The target is a DUF1488 domain-containing protein from Ferrimonas.

Target sequence: MNQQILFNDLLDIKWQQGTVAFSAQWGGSSVLCLIGIDQLAKRSGQTIGNAEQAGVVFEQLRFELEEEAEILIEDEAFDAQGRIWLGHPAC

Starting nanobody binder, numbered sequentially along the chain: QVQLQESGGGLVQAGGSLRLSCAASGRTSRISTMGWFRQAPGKEREFVAAVVWSSGTTYYADSVKGRFTISRDNAKNTVFLQMNSLKPEDTAVYYCAGKLVSSDNLSAGWFLYWGKGTQVTVSS

A model of the two together, with the target as the first chain:
Amino acid sequence: MNQQILFNDLLDIKWQQGTVAFSAQWGGSSVLCLIGIDQLAKRSGQTIGNAEQAGVVFEQLRFELEEEAEILIEDEAFDAQGRIWLGHPAC
Amino acid sequence: QVQLQESGGGLVQAGGSLRLSCAASGRTSRISTMGWFRQAPGKEREFVAAVVWSSGTTYYADSVKGRFTISRDNAKNTVFLQMNSLKPEDTAVYYCAGKLVSSDNLSAGWFLYWGKGTQVTVSS
Repeated sequence: MNQQILFNDLLDIKWQQGTVAFSAQWGGSSVLCLIGIDQLAKRSGQTIGNAEQAGVVFEQLRFELEEEAEILIEDEAFDAQGRIWLGHPAC
Repeated sequence: QVQLQESGGGLVQAGGSLRLSCAASGRTSRISTMGWFRQAPGKEREFVAAVVWSSGTTYYADSVKGRFTISRDNAKNTVFLQMNSLKPEDTAVYYCAGKLVSSDNLSAGWFLYWGKGTQVTVSS
């Protein structure tokens, strides 16, 4: 089961922080993945005005976002806290 | 980690030509698409051209179609932008960019890797 990456469907949308988090299992370890809500807007070309809209846009892009996260996990492109950021980190 | 380095920018008279190069190094095997964006002073960065690495499929912004040609050299991980019939409106910093996901969405947000840019100035 080494190197198999499995995403769950749960989103943690933190509107005040401007992030959407989702997670994967990689070799028995949990990996937290994050994307800025401004990055979702940029990637989709849509305006995002609340957390519900952020979730809708994330779902429209989910397969591509998970593909990108998978590649980054395989390349071990973790930040200092062991997380994967899609695009430019919010901070 | 991927590093992108542009070269070939400069000053050229309207109607002239320039050829930009972008050399990719590092973990380049995962890059699905290479592209060029440009940014004029006070404007948003805008898409110019892209090439899908595996298929050679190309995309162009309407403003450059017929004048610019994007091409690749897979053996050297290098992408070129041939710019012909240059206009003063083409004046900008040109950025090479790379994305991982193979979708046809070419908005700048999907491009994760960026060069530092090369200046192109077209005088009238």

Nothing here is measured in a lab: every structure and every outcome is a computed prediction.

The first round mutates the binder from R to S at position 30, in CDR1, and predicted binding is on par with that of the template, the best design so far. R30 packs on the target's I71 and D75 and forms salt bridges with E74 and D75. Serine only hydrogen-bonds to D75, so those bridges appear dispensable. The template keeps R30.

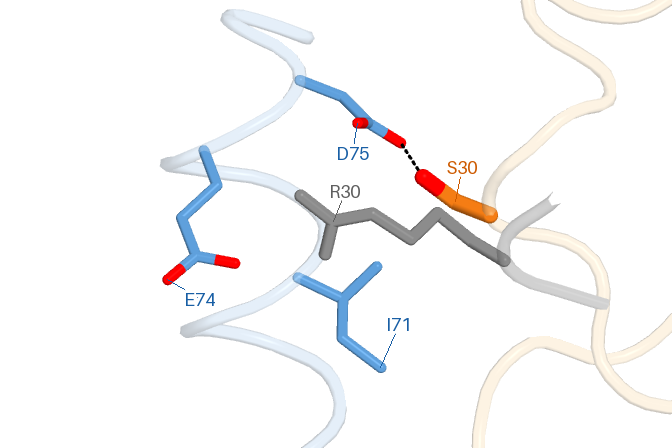
R to S at position 30 beside target I71, E74 and D75, with the old side chain gray, the new orange and the target blue. In every panel, a dashed line is a polar contact in that particular model; the text goes by what most predictions agree on, which may be fewer bonds.

The variant with L to K at position 112, in CDR3, is predicted to bind far less avidly than the template. Leucine packs against the target's E68. Lysine might seem a natural partner for that acid, but it yields no reliable model of the complex, and leucine stays.

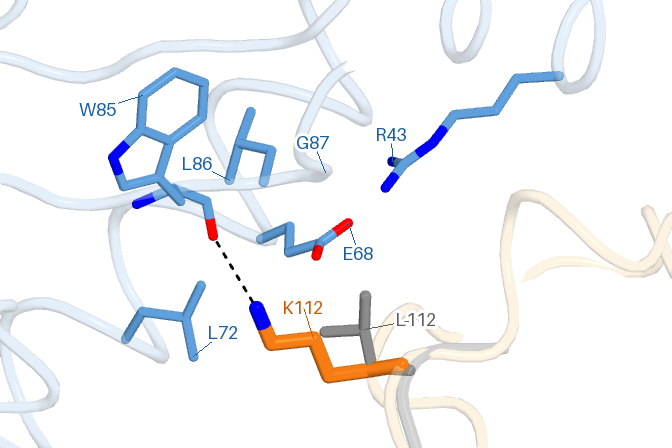
L to K at position 112, with target E68, L72 and G87.

L to Y at position 112 is expected to be beneficial for binding. Tyrosine trades the E68 contact for packing on the target's L72 and its loop from L86 to P89, and hydrogen-bonds to the H88 backbone. The longer, flat side chain probably reaches surface that leucine leaves uncovered. This variant becomes the template.

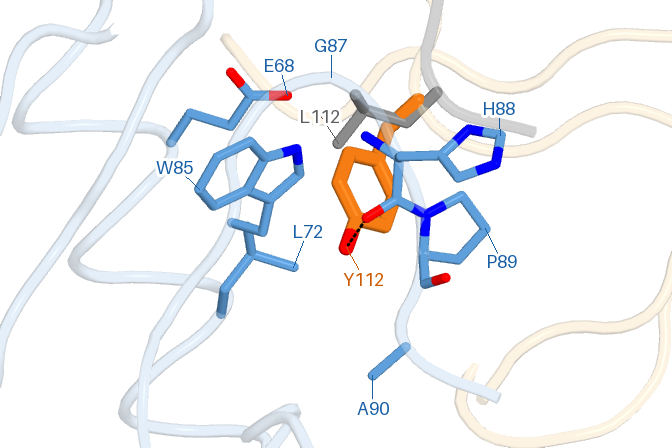
L to Y at position 112, with target L72, G87, H88 and P89.

W to D at position 110 is predicted to be highly unfavorable. This CDR3 tryptophan packs on the target's R43, L61, E64 and L65 and hydrogen-bonds to the R43 backbone. With aspartate, no dependable binding arrangement emerges, plausibly because a small acid cannot cover the leucines and would sit near E64.

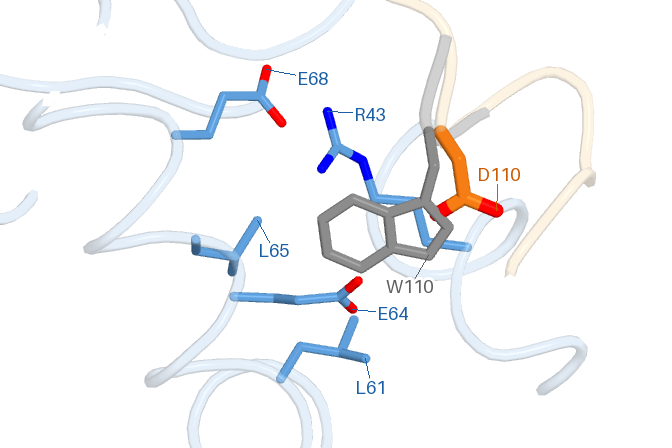
W to D at position 110, with target R43, L61, E64 and L65.

With S to I at position 102 and Y to H at position 113, both in CDR3, predicted binding is worse than the template's. Serine's backbone and side-chain hydrogen bonds to the target's E67 give way to a glancing contact, and position 113 loses its faint touch on the target's L72. Either mutation could be responsible, and neither is kept.

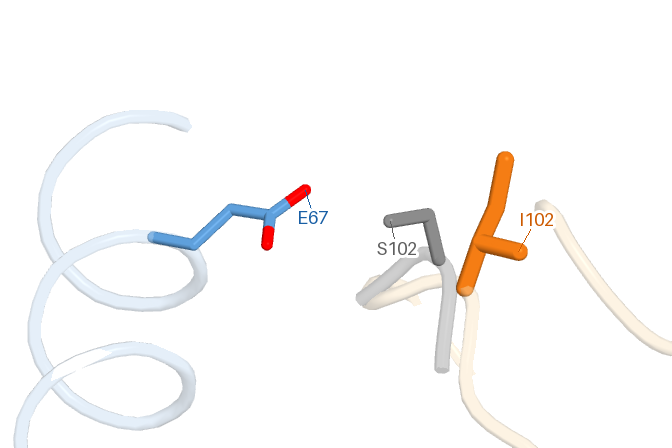
S to I at position 102, with target E67.

The N to P variant at position 105 is predicted to bind less avidly than the template. Asparagine only grazes the target's R43, so little direct contact is lost. Proline may instead constrain CDR3 awkwardly, which would fit the binder's Y112 losing its packing on the target's G87.

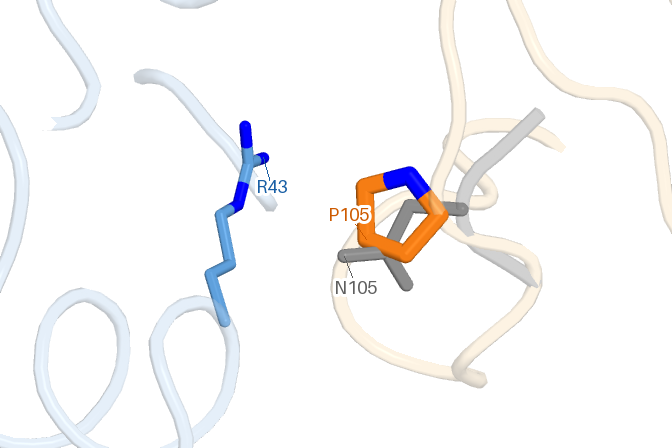
N to P at position 105, with target R43.

S to T at position 102 is computed to be neutral for binding. Threonine retains a hydroxyl and reproduces the backbone and side-chain hydrogen bonds to the target's E67. Its extra methyl group offers no evident gain, so serine stays.

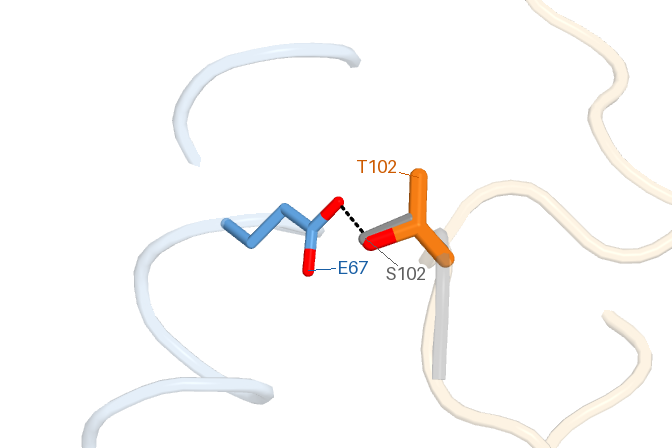
S to T at position 102, with target E67.

Y to D at position 112 is expected to be very unfavorable. Tyrosine's contacts with the target's L72 and nearby loop give way to a complex that cannot be modelled with confidence. Both charges have now fared badly here, suggesting a need for an uncharged packing surface.

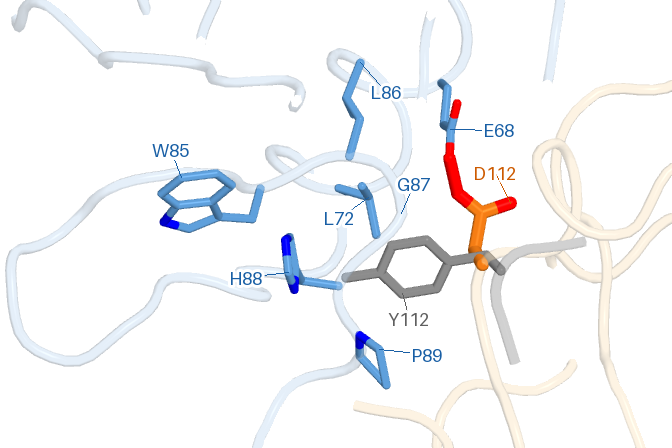
Y to D at position 112, with target L72 and the loop from W85 to P89.

After S to A at position 102 and Y to F at position 112, computed binding is worse than the template's. Alanine loses the hydrogen bonds to the target's E67. Phenylalanine preserves tyrosine's packing but cannot hydrogen-bond to the target's H88 backbone. This round alone cannot separate the effects.

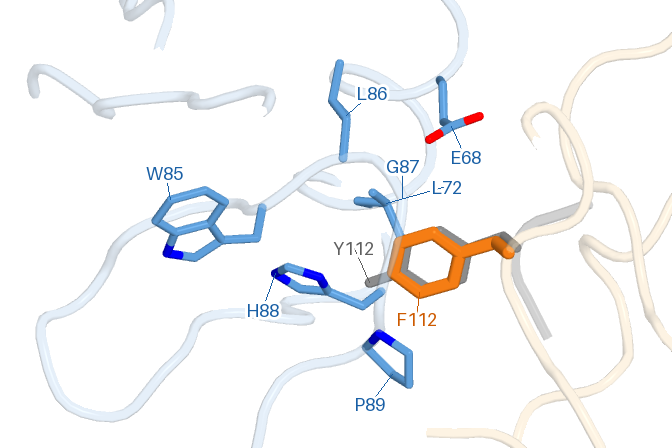
Y to F at position 112, with target L72, L86, H88 and P89.

The variant carrying only Y to F at position 112 is expected to bind less avidly than the template. The ring still meets the target's L72, G87 and H88, but loses L86, P89 and the hydrogen bond. Tyrosine's hydroxyl therefore seems to matter, perhaps by holding the ring against the loop. This could explain the previous round without any cost from alanine.

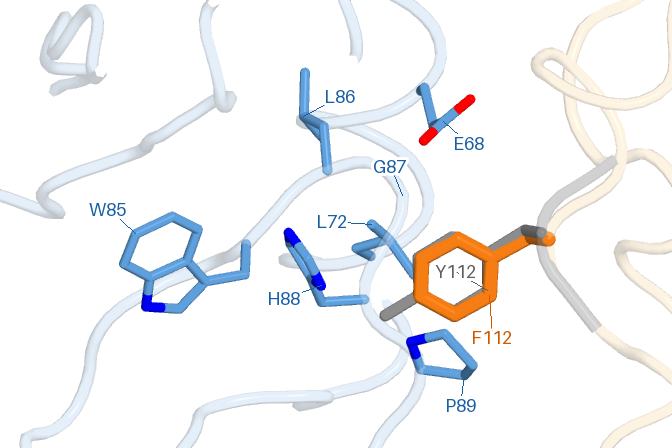
Y to F at position 112 alone, with target L72, G87, H88 and P89.

W to Y at position 110 is modelled as detrimental to binding. Tyrosine still packs on the target's R43 and E64, but loses L61, L65 and the hydrogen bond to the R43 backbone. New hydrogen bonds, including its own to E64, apparently do not replace what the larger indole ring provides. W110 stays.

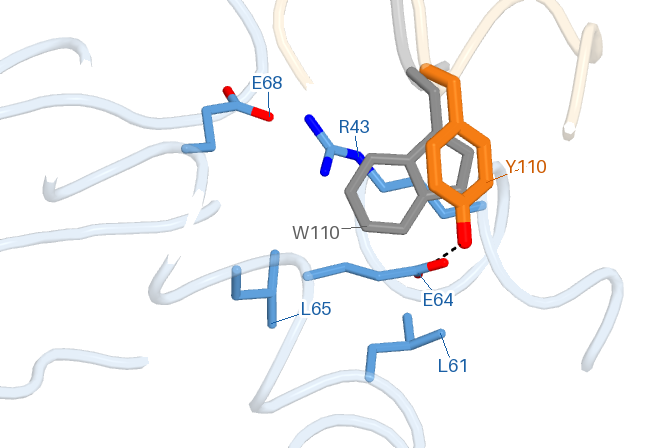
W to Y at position 110, with target R43, L61, E64 and L65.

N to R at position 105 is predicted to be favorable. Where asparagine scarcely meets the target's R43, arginine forms a salt bridge with E64. A long, positive side chain seems well matched to this acidic helix, and R105 joins Y112 in the template.

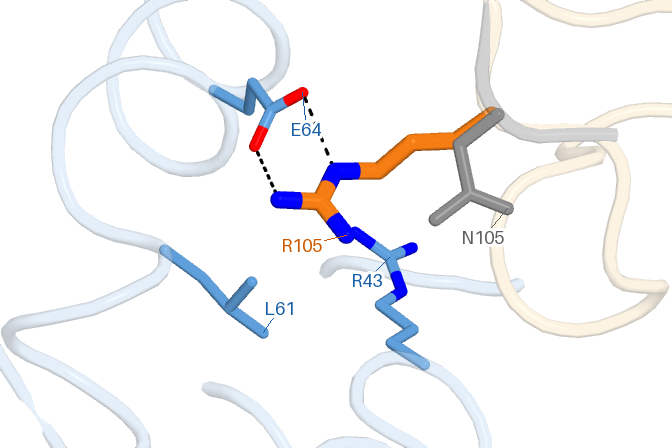
N to R at position 105, with target R43, L61 and E64.

Following S to F at position 102 and Y to G at position 112, predicted binding is far worse than the template's. Phenylalanine gives up the hydrogen bonds to the target's E67, while glycine makes no lasting contact where tyrosine covered L72 and the loop. Earlier rounds make the missing tyrosine a suspect, though neither mutation is tested alone.

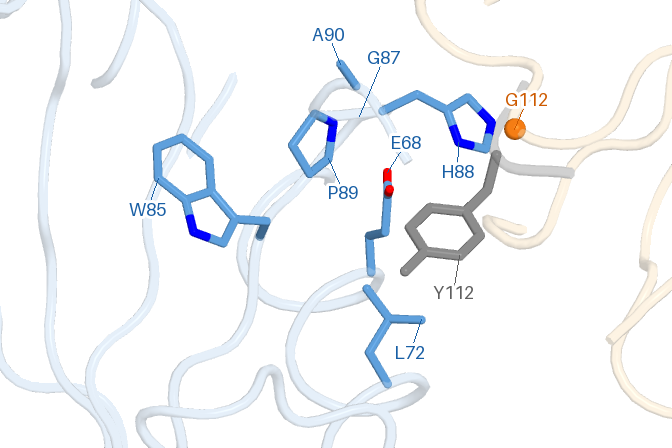
Y to G at position 112, with target L72, G87, H88 and P89.

The R to E variant at position 30 is predicted to bind less avidly than the template. Packing on the target's I71 and salt bridges to E74 and D75 are replaced by a negative charge close to D75. Since serine was tolerated, repulsion is a likelier cause than the lost bridges.

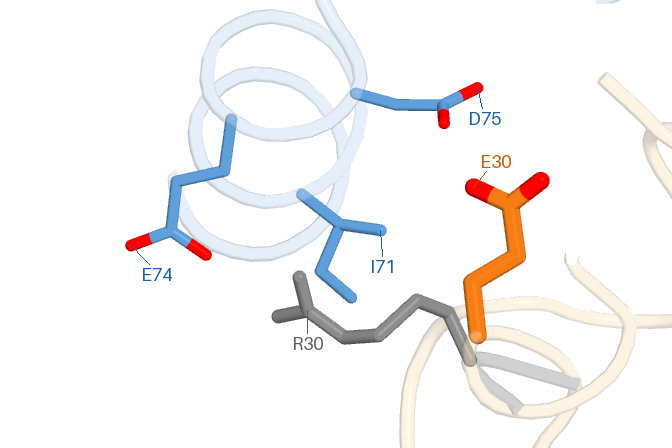
R to E at position 30, with target I71, E74 and D75.

Together, R to S at position 27, in CDR1, and G to T at position 109, in CDR3, are predicted to be beneficial for binding. Serine swaps arginine's packing and salt bridge with the target's D75 for a hydrogen bond. Threonine keeps glycine's backbone hydrogen bond to the target's R43, adds one to Q39 and packs on K42. Elsewhere, the binder's L100 gains packing on E68, and its R30 loses the bridge to D75. The broader contact at position 109 is a plausible explanation, but the credit cannot be divided. Both mutations enter the template.

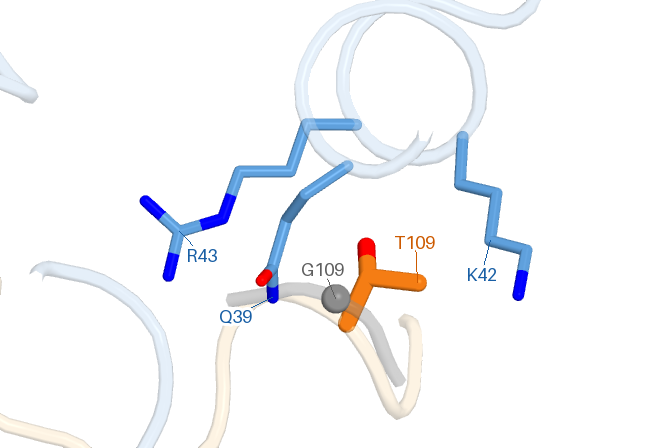
G to T at position 109, with target Q39, K42 and R43.

R to W at position 105 is expected to be unfavorable. Tryptophan packs on the target's L61 and E64 but forfeits the salt bridge, and the binder's S103 and L100 lose their contacts with E64 and E68, respectively. Charge pairing seems worth more here than added bulk, so R105 stays.

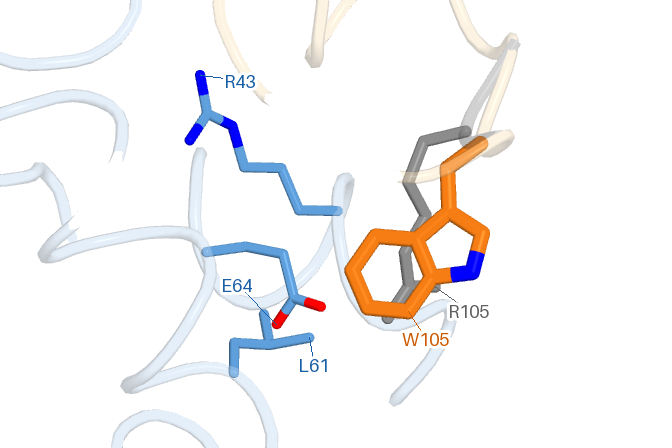
R to W at position 105, with target L61 and E64.

After Y to L at position 112, which restores the starting residue, modelled binding is worse than the template's. Leucine packs on the target's E68 and G87 but misses L72, H88 and P89 and offers no hydrogen bond. Tyrosine's advantage thus appears to persist alongside the later mutations.

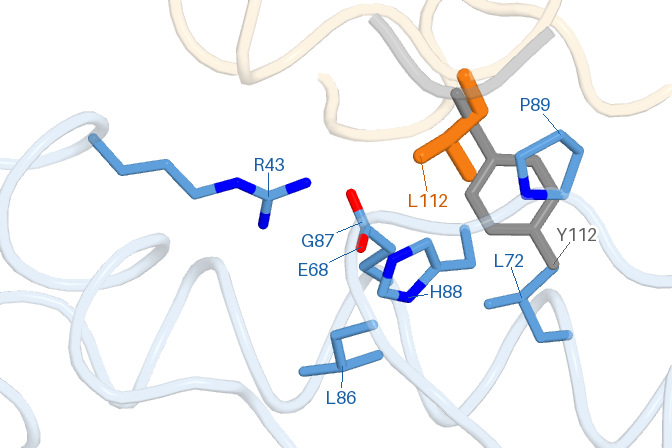
Y to L at position 112, with target E68, L72, G87, H88 and P89.

The variant with F to W at position 111 and Y to H at position 112 is expected to bind far less avidly than the template. Position 111 loses its marginal contact with the target's G87, and histidine retains only L72, leaving the loop uncovered. Histidine may be too short, or tryptophan may disturb CDR3. Neither is kept.

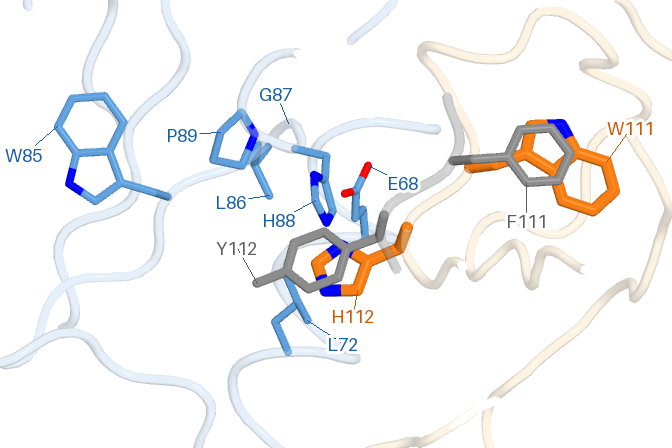
Y to H at position 112 and F to W at position 111, with target L72, G87, H88 and P89.

The best design overall carries the mutations S27, R105, T109 and Y112. Its interface is modelled with confidence, and it is predicted to bind far better than the starting nanobody.

Final sequence: QVQLQESGGGLVQAGGSLRLSCAASGSTSRISTMGWFRQAPGKEREFVAAVVWSSGTTYYADSVKGRFTISRDNAKNTVFLQMNSLKPEDTAVYYCAGKLVSSDRLSATWFYYWGKGTQVTVSS

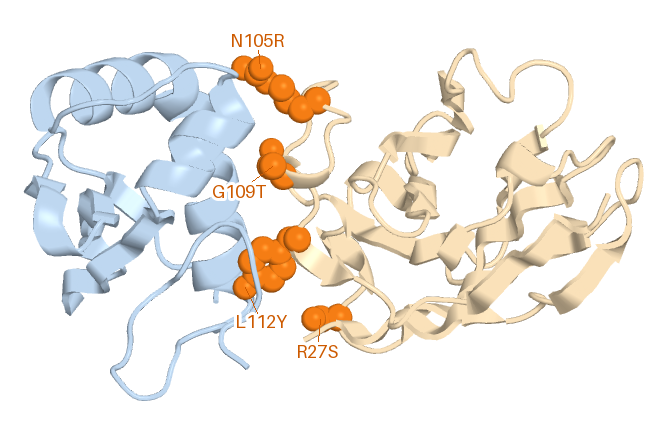
The final complex, with the target pale blue, the binder pale orange and the mutated side chains as orange spheres.

Against this target, the predictions favor an interface carried mainly by CDR3, with two aromatic anchors. Binder position 110 does best with tryptophan, covering the target's L61 and L65 and hydrogen-bonding to the R43 backbone. Position 112 does best with tyrosine, spanning the target's L72 and the G87 to P89 loop and hydrogen-bonding to the H88 backbone.

Along the acidic helix, the predictions favor arginine at binder position 105 to pair with E64, and accept serine or threonine at 102 beside E67. The binder's L100, V101 and S103 also contact this helix but were never varied. T109 and S27 are supported only as a pair, and position 30 accepts arginine or serine. The choices to avoid are a smaller or acidic side chain at 110, a charge or loss of the tyrosine hydroxyl at 112, proline or tryptophan at 105, and an acid at 30 facing the target's D75.